Editing a minibinder against a lipopolysaccharide-assembly protein

The starting design is a 77-residue minibinder whose two helices lie against a lipopolysaccharide-assembly protein, or possibly one domain of it, from a Verrucomicrobiota bacterium.

Target: MDRSIVRQFFCLLLGCLTGCAGYTLGPTPPTYMKGVRRIAVPIFKNATITPDVEALATTTVIKQIQQDGTYEITGVDQADAVVAGTIDSVERTKARSLQGNVLASSEFNLRVTINFRIERPNTSQLMAERSIEGDTSFFVGNDIFTQEREAMPLAIQDAALQFVSFLSEGW

Starting design: WFLQKLRKIQQQLRQAMQEHQQRMRKARRMMQAVRRSGGPHSPQQQQMVRRFMRALQKLFQRQLAFIQRQMRRLLRQ

A model of the two together, with the target as the first chain:
Amino acid sequence: MDRSIVRQFFCLLLGCLTGCAGYTLGPTPPTYMKGVRRIAVPIFKNATITPDVEALATTTVIKQIQQDGTYEITGVDQADAVVAGTIDSVERTKARSLQGNVLASSEFNLRVTINFRIERPNTSQLMAERSIEGDTSFFVGNDIFTQEREAMPLAIQDAALQFVSFLSEGW
Amino acid sequence: WFLQKLRKIQQQLRQAMQEHQQRMRKARRMMQAVRRSGGPHSPQQQQMVRRFMRALQKLFQRQLAFIQRQMRRLLRQ
Repeated sequence: MDRSIVRQFFCLLLGCLTGCAGYTLGPTPPTYMKGVRRIAVPIFKNATITPDVEALATTTVIKQIQQDGTYEITGVDQADAVVAGTIDSVERTKARSLQGNVLASSEFNLRVTINFRIERPNTSQLMAERSIEGDTSFFVGNDIFTQEREAMPLAIQDAALQFVSFLSEGW
Repeated sequence: WFLQKLRKIQQQLRQAMQEHQQRMRKARRMMQAVRRSGGPHSPQQQQMVRRFMRALQKLFQRQLAFIQRQMRRLLRQ
């Protein structure tokens, strides 16, 4: 094992994150995930009028779970737990607009709220539940903007990163 | 195995850095366009781009925290 290379890599990573030095929690799974190795993630329910957000959320969460590596993605029949997600809201709130021009750019905050239920596969008995909000900004206007469609994956990735932290570390 | 997991984490870090750099380059181009226009709304438009940059930085910080946790788990094995 080459500890010099690992130490050098860790020091480079910490160059941006040294504010938390001196306190770390060990990698222990949360108690609600005790004994879970295999997780199924069926397509999320969409309680909003926004089309296709459930497919994007499901795929994003699966990708983040696979990148984390603590759990294996399987079908429901072989899973130790099921992640049942519901997209509760996709909210746009006006943050700012440019004065005096209806065609001028306006800034919005995009907030996607996803309720995650972790359930036993056969009984649907609740193991854990967490409501998580992913946020970003987008602009509506001429040439200096991101459209809501381009912002949606960023907000969903923000929520997915929080959820996988919840699954693996318990925060 | 240890080296394979280390290379996977390094690849995730490189990918996150590349994605962040690409998104920040787009935001910087937006900032340059706002400054070149120089209109009466330029200070408000610059502030809008700065808030978008802060949102990108927040997402990047979450990605880095995720990668740091994976590295800590690897080093404790």

The binder's second helix makes most of the contact, running from the target's strands and loops around E107 and F139, along the helix bearing L154 and D158, to D68. The first helix adds contacts from Q67 to I144. All structures here, and every gain, loss or tie, are estimated by computation rather than measured. Each variant is compared with the parent, the best design so far.

1. What happens with K58A and L59P in the second helix? Prediction: The variant comes out behind, with no reliable placement on the target. Binder K58 has no lasting contact in the parent, while L59 rests against target L154, Q157 and D158. Proline disrupts helices, making it the likelier cause.

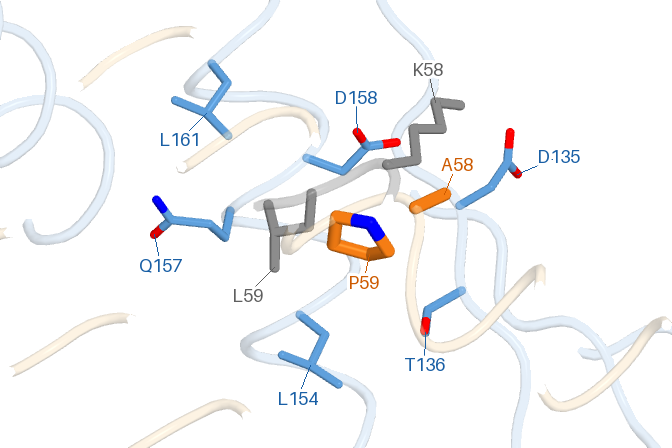
L59P and K58A near target L154, Q157 and D158, with old side chains gray, new ones orange and target residues blue. Each close-up shows one of several predicted models, with close polar atoms joined by dashes; some don't hold up in repeat predictions, and the text doesn't count them.

2. How do L59Y and R72Y fare? Prediction: They fall behind, and the binder's position becomes uncertain. Binder R72 only grazes target L25 in the parent. Tyrosine may be too bulky for leucine's place beside target L154, though the edits are not separated.

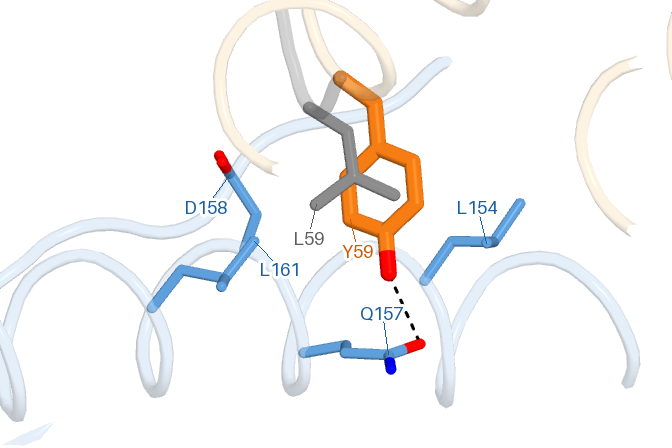
L59Y with target L154, Q157, D158 and L161.

3. What about L59F with F66M? Prediction: The pair finishes behind, without a dependable pose. Binder F66 originally lies against target Q67, D68 and L161. Both replacements stay hydrophobic but reshape the second helix's contact face, and either could be responsible.

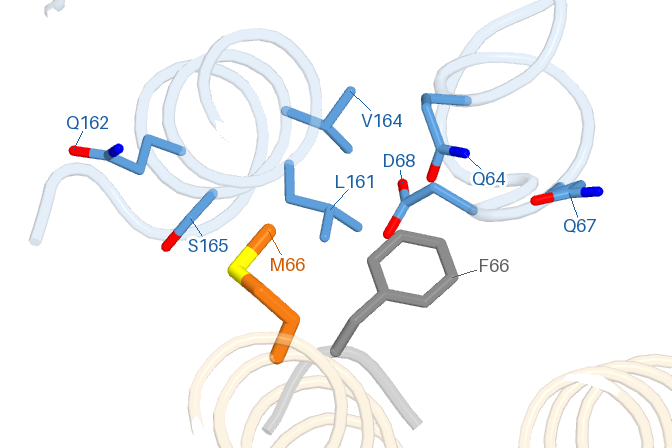
F66M with target Q67, D68 and L161.

4. Where do L6Y and R73M leave the design? Prediction: Behind the parent, with no settled placement. Binder L6 makes no regular contact, but R73 forms salt bridges with target D68 and E169 and a hydrogen bond to T70. Uncharged methionine cannot replace those bridges, which plausibly explains the loss.

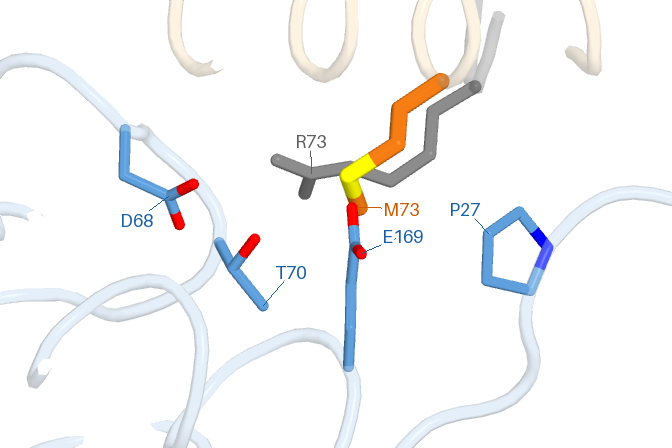
R73M with target P27, D68, T70 and E169.

5. What follows from L13M and R62S? Prediction: The variant trails, and its pose is unresolved. Binder L13 has no stable contact, whereas R62 lies along target L161 and Q162 and pairs with the acid D158. Serine probably lacks the reach and charge for that role.

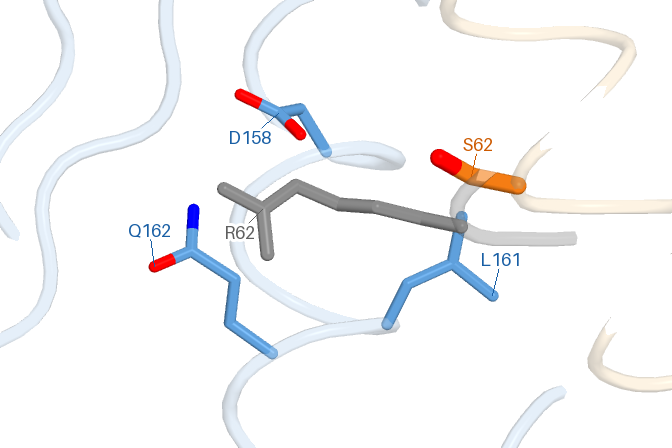
R62S with target D158, L161 and Q162.

6. How does L59F do alongside L75M? Prediction: It comes out behind, with no trustworthy placement. Binder L75 has no consistent target contact, so suspicion falls on L59F, shared with variant 3. The surface around target L154 seems to suit leucine better than a ring.

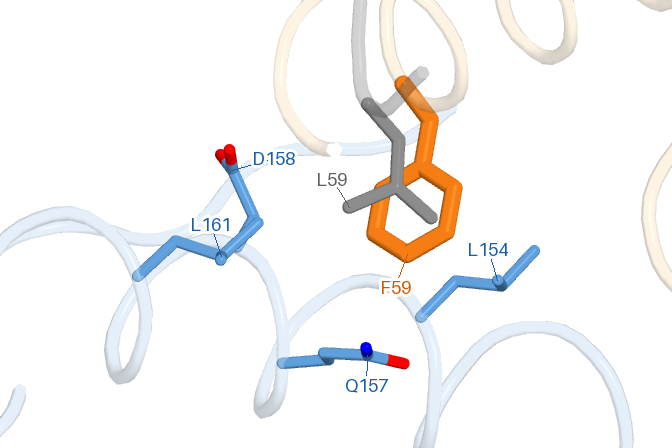
L59F with target L154, Q157, D158 and L161.

7. What do L6R and R23K do in the first helix? Prediction: They put the design behind and leave its pose in doubt. In the parent, binder R23 leans on target L154 and L6 has no regular partner. Lysine keeps arginine's charge, and the contacts do not explain the loss.

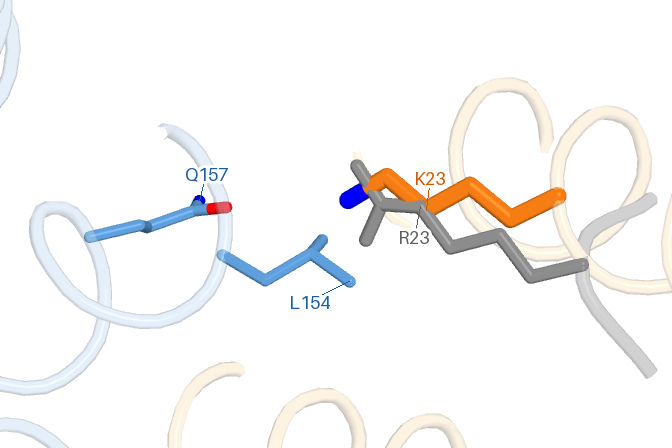
R23K with target L154 and Q157.

8. What is the effect of K26H and L75E? Prediction: The variant is about level, so the parent stays. Binder K26's salt bridge to target E150 dwindles to a glancing histidine contact, while position 75 remains unengaged. Binder V49 picks up target F139. The bridge appears dispensable, or is compensated for.

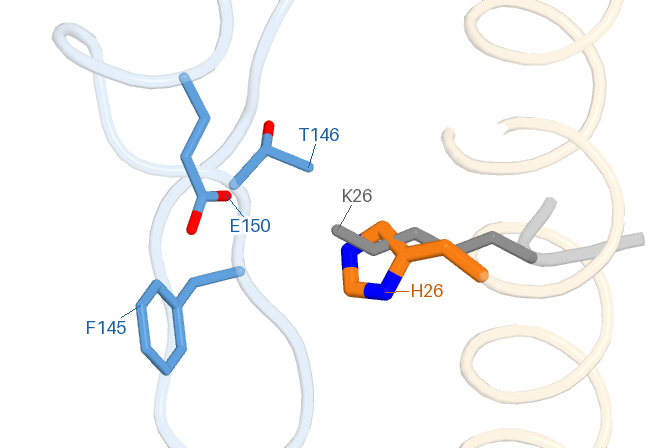
K26H with target F145, T146 and E150.

9. How do R62F and R69Q compare with the parent? Prediction: They land behind, with no credible pose. The edits remove positive charges beside target D158 and E169 respectively. Phenylalanine, like serine earlier, cannot bridge to D158, suggesting that charge matters at binder position 62.

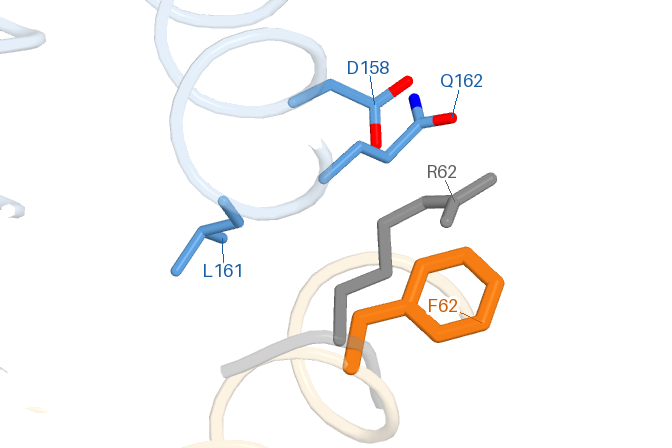
R62F, with the variant laid onto the earlier design's pose, beside target D158, L161 and Q162.

10. What comes of R23V and R51D? Prediction: The design drops behind and cannot be placed with confidence. Valine shortens the binder side chain that meets target L154. Binder R51 sits near the similarly charged target R96 but pairs with E107, which aspartate would likely repel.

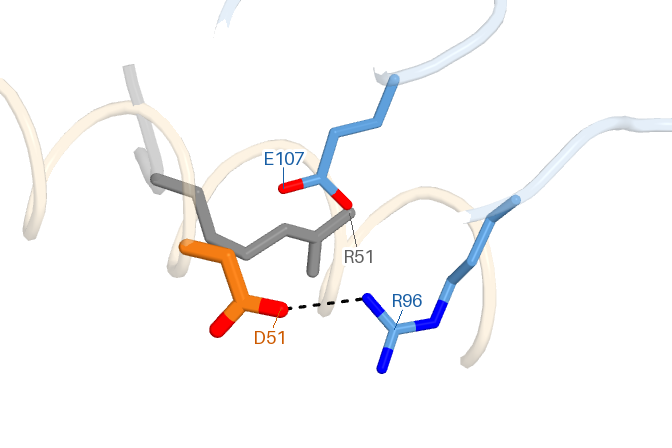
R51D with target R96 and E107.

11. Do A55S and L64F change the picture? Prediction: The result is roughly a tie, and the parent is kept. Binder position 55 skims target T136 and S137 with either small residue, and position 64 stays unengaged. Binder M30 gains target T146, while R62 loses its close packing against D158.

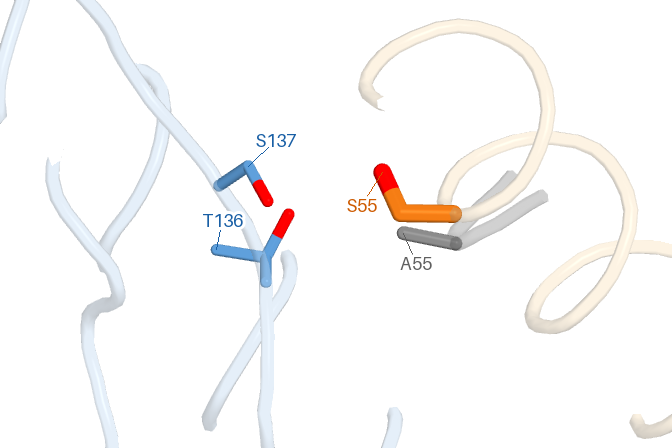
A55S with target T136 and S137.

12. What happens with Q12N and R72K? Prediction: The variant comes out ahead and becomes the parent, carrying both edits forward. Binder N12 keeps the hydrogen bond to target Q67's backbone and now nestles against that residue, while K72 gives up a faint touch on L25. Binder Q15 and R23 gain hydrogen bonds to target Q67 and Q157, and E19 a salt bridge to K63. Binder R62 loses target Q162, and R73 its bond to T70. The shorter amide may seat the first helix better, but neither edit is tested alone.

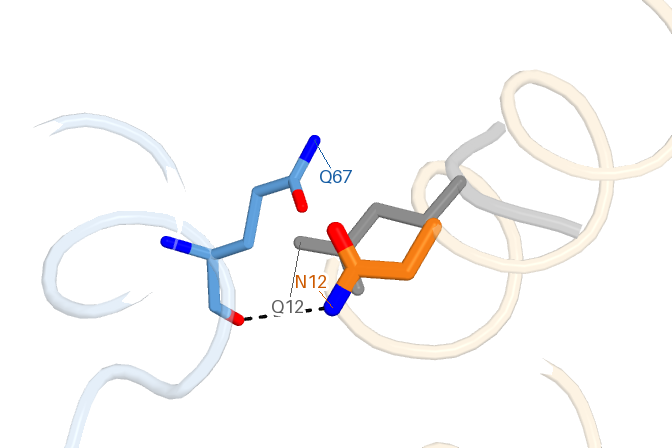
Q12N with target Q67.

13. How do E19R and F66Y fare? Prediction: They come out behind, and the pose shifts. Binder Y66 keeps phenylalanine's contacts with target D68, L161 and V164 and adds a hydrogen bond to D68. R19, however, forfeits the salt bridge to target K63 and merely brushes Q157. Despite new contacts elsewhere, binder L59 and R62 lose packing against target Q157 and D158. The charge reversal may outweigh the added bond.

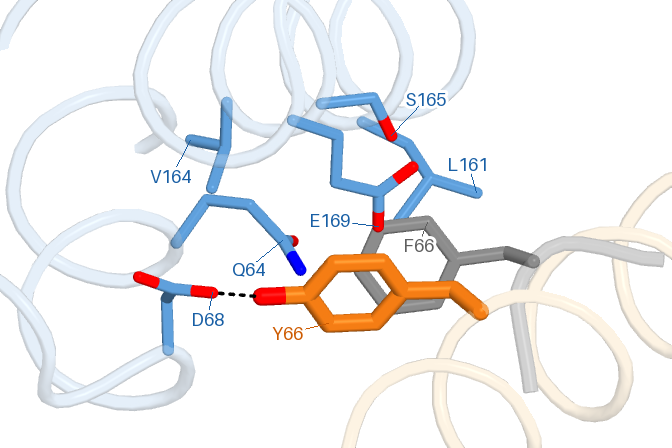
F66Y with target D68, L161 and V164.

14. What about M30Q with F66M? Prediction: This variant comes out far ahead, and both edits enter the new parent. Binder position 30 moves from target F139 and Q147 to the loop at I144 and F145, where glutamine's amide can hydrogen-bond to T146. M66 lies against target Q67 and D68, leaving L161 and V164. Binder R62 gains target L161 and Q162, and R69 trades a hydrogen bond to S165 for a salt bridge to D68, while M48 loses L98 and S105. F66M also appears in variant 3, so its value may depend on context, and the credit here belongs to the pair.

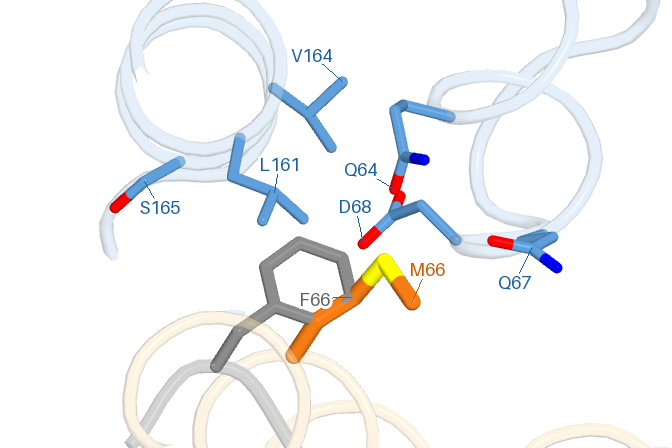
F66M with target Q67, D68, L161 and V164.

15. Where do Q30H and R76K lead? Prediction: The variant ends up behind. Binder H30 only grazes target I144, losing F145 and the hydrogen bond to T146, and K76 largely withdraws from target P27. A rigid ring may follow the loop less well than glutamine, though both losses could count.

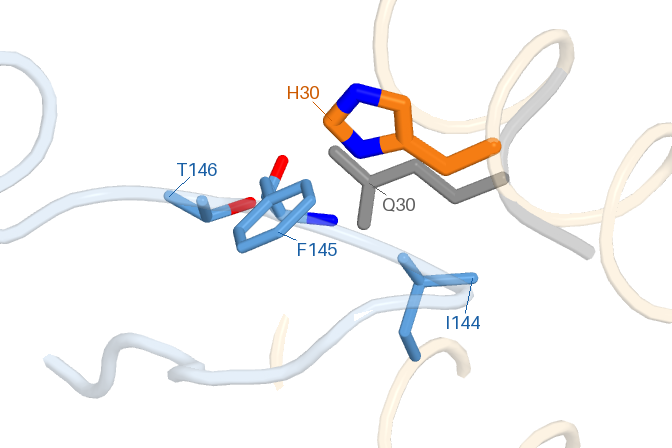
Q30H with target I144, F145 and T146.

16. What do Q45E and A55W bring? Prediction: The parent stays ahead of them. Binder E45 exchanges contact with target L98 and F145 for a hydrogen bond to S105. W55, far larger than alanine, spreads over target D135, T136, L154 and D158 and bonds to D135's backbone, while binder L59 loses L154. Tryptophan may crowd out the leucine, and a charge may suit the hydrophobic loop residues poorly.

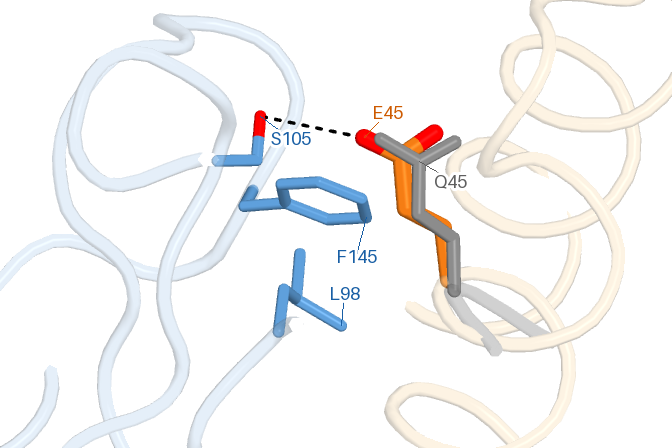
Q45E with target L98, S105 and F145.

17. How does Q30V do with R51K? Prediction: The combination falls behind. Binder V30 retains target F145 but loses I144 and cannot make the side-chain hydrogen bond to T146. K51 keeps the salt bridge to target E107, moves off R96 and bonds to N109. As with histidine, the weakened loop contact is a plausible cause.

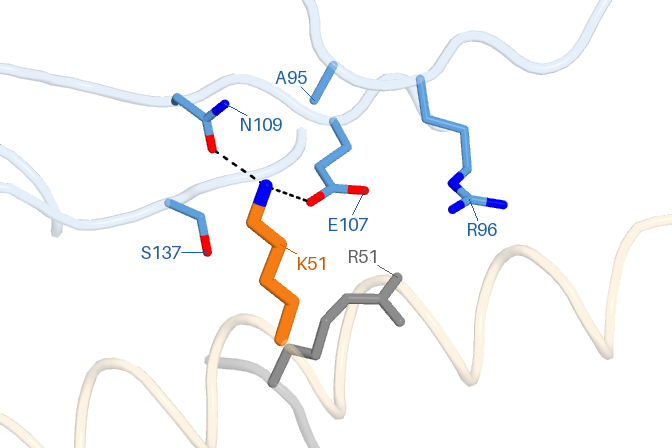
R51K with target R96, E107 and N109.

18. What results from R23Q and V49F? Prediction: The variant comes out far behind. Binder Q23 still meets target L154 but loses the hydrogen bond to Q157. The larger F49 switches from target F145 to F139, and binder H41 and R51 lose target L98 and R96. The ring may disturb this end of the interface, but the contacts do not clearly account for so large a drop.

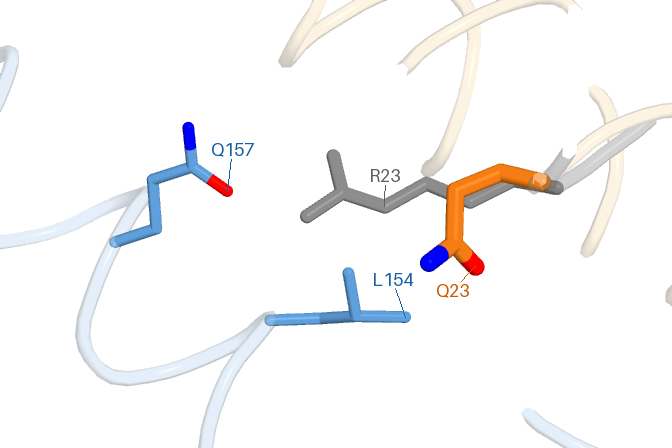
R23Q with target L154 and Q157.

The best design overall is variant 14, carrying Q12N, M30Q, F66M and R72K. It comes out far ahead of the start in the prediction, with a confidently modelled interface.

Final design: WFLQKLRKIQQNLRQAMQEHQQRMRKARRQMQAVRRSGGPHSPQQQQMVRRFMRALQKLFQRQLAMIQRQMKRLLRQ

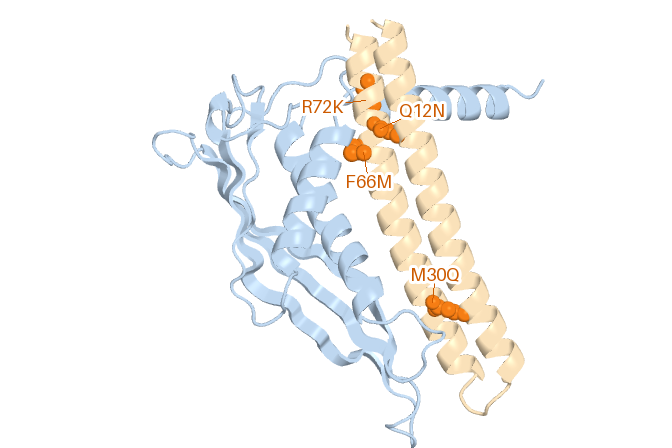
The final complex, with the target pale blue, the binder pale orange and side chains that differ from the start as orange spheres.

What does this target want from a binder? With the caution that every edit is tested in a pair, the predictions favor a hydrophobic second-helix face: binder M48 and F52 against target F139, V49 against F145, and L59 against L154. They favor positive side chains opposite the target's acids, with binder R51 at E107, R62 at D158, and R69 and R73 at D68, beside a flexible M66. On the first helix, they favor amides that fit closely and form hydrogen bonds, N12 at target Q67 and Q30 at T146, along with R23 reaching Q157 and an acid at 19.

The predictions argue against proline or aromatic rings at binder position 59, large rings at 49 and 55, histidine or valine at 30, and replacing R23. They also discourage removing or reversing the charges at 19, 51, 62 and 73, even when a partner edit adds a contact.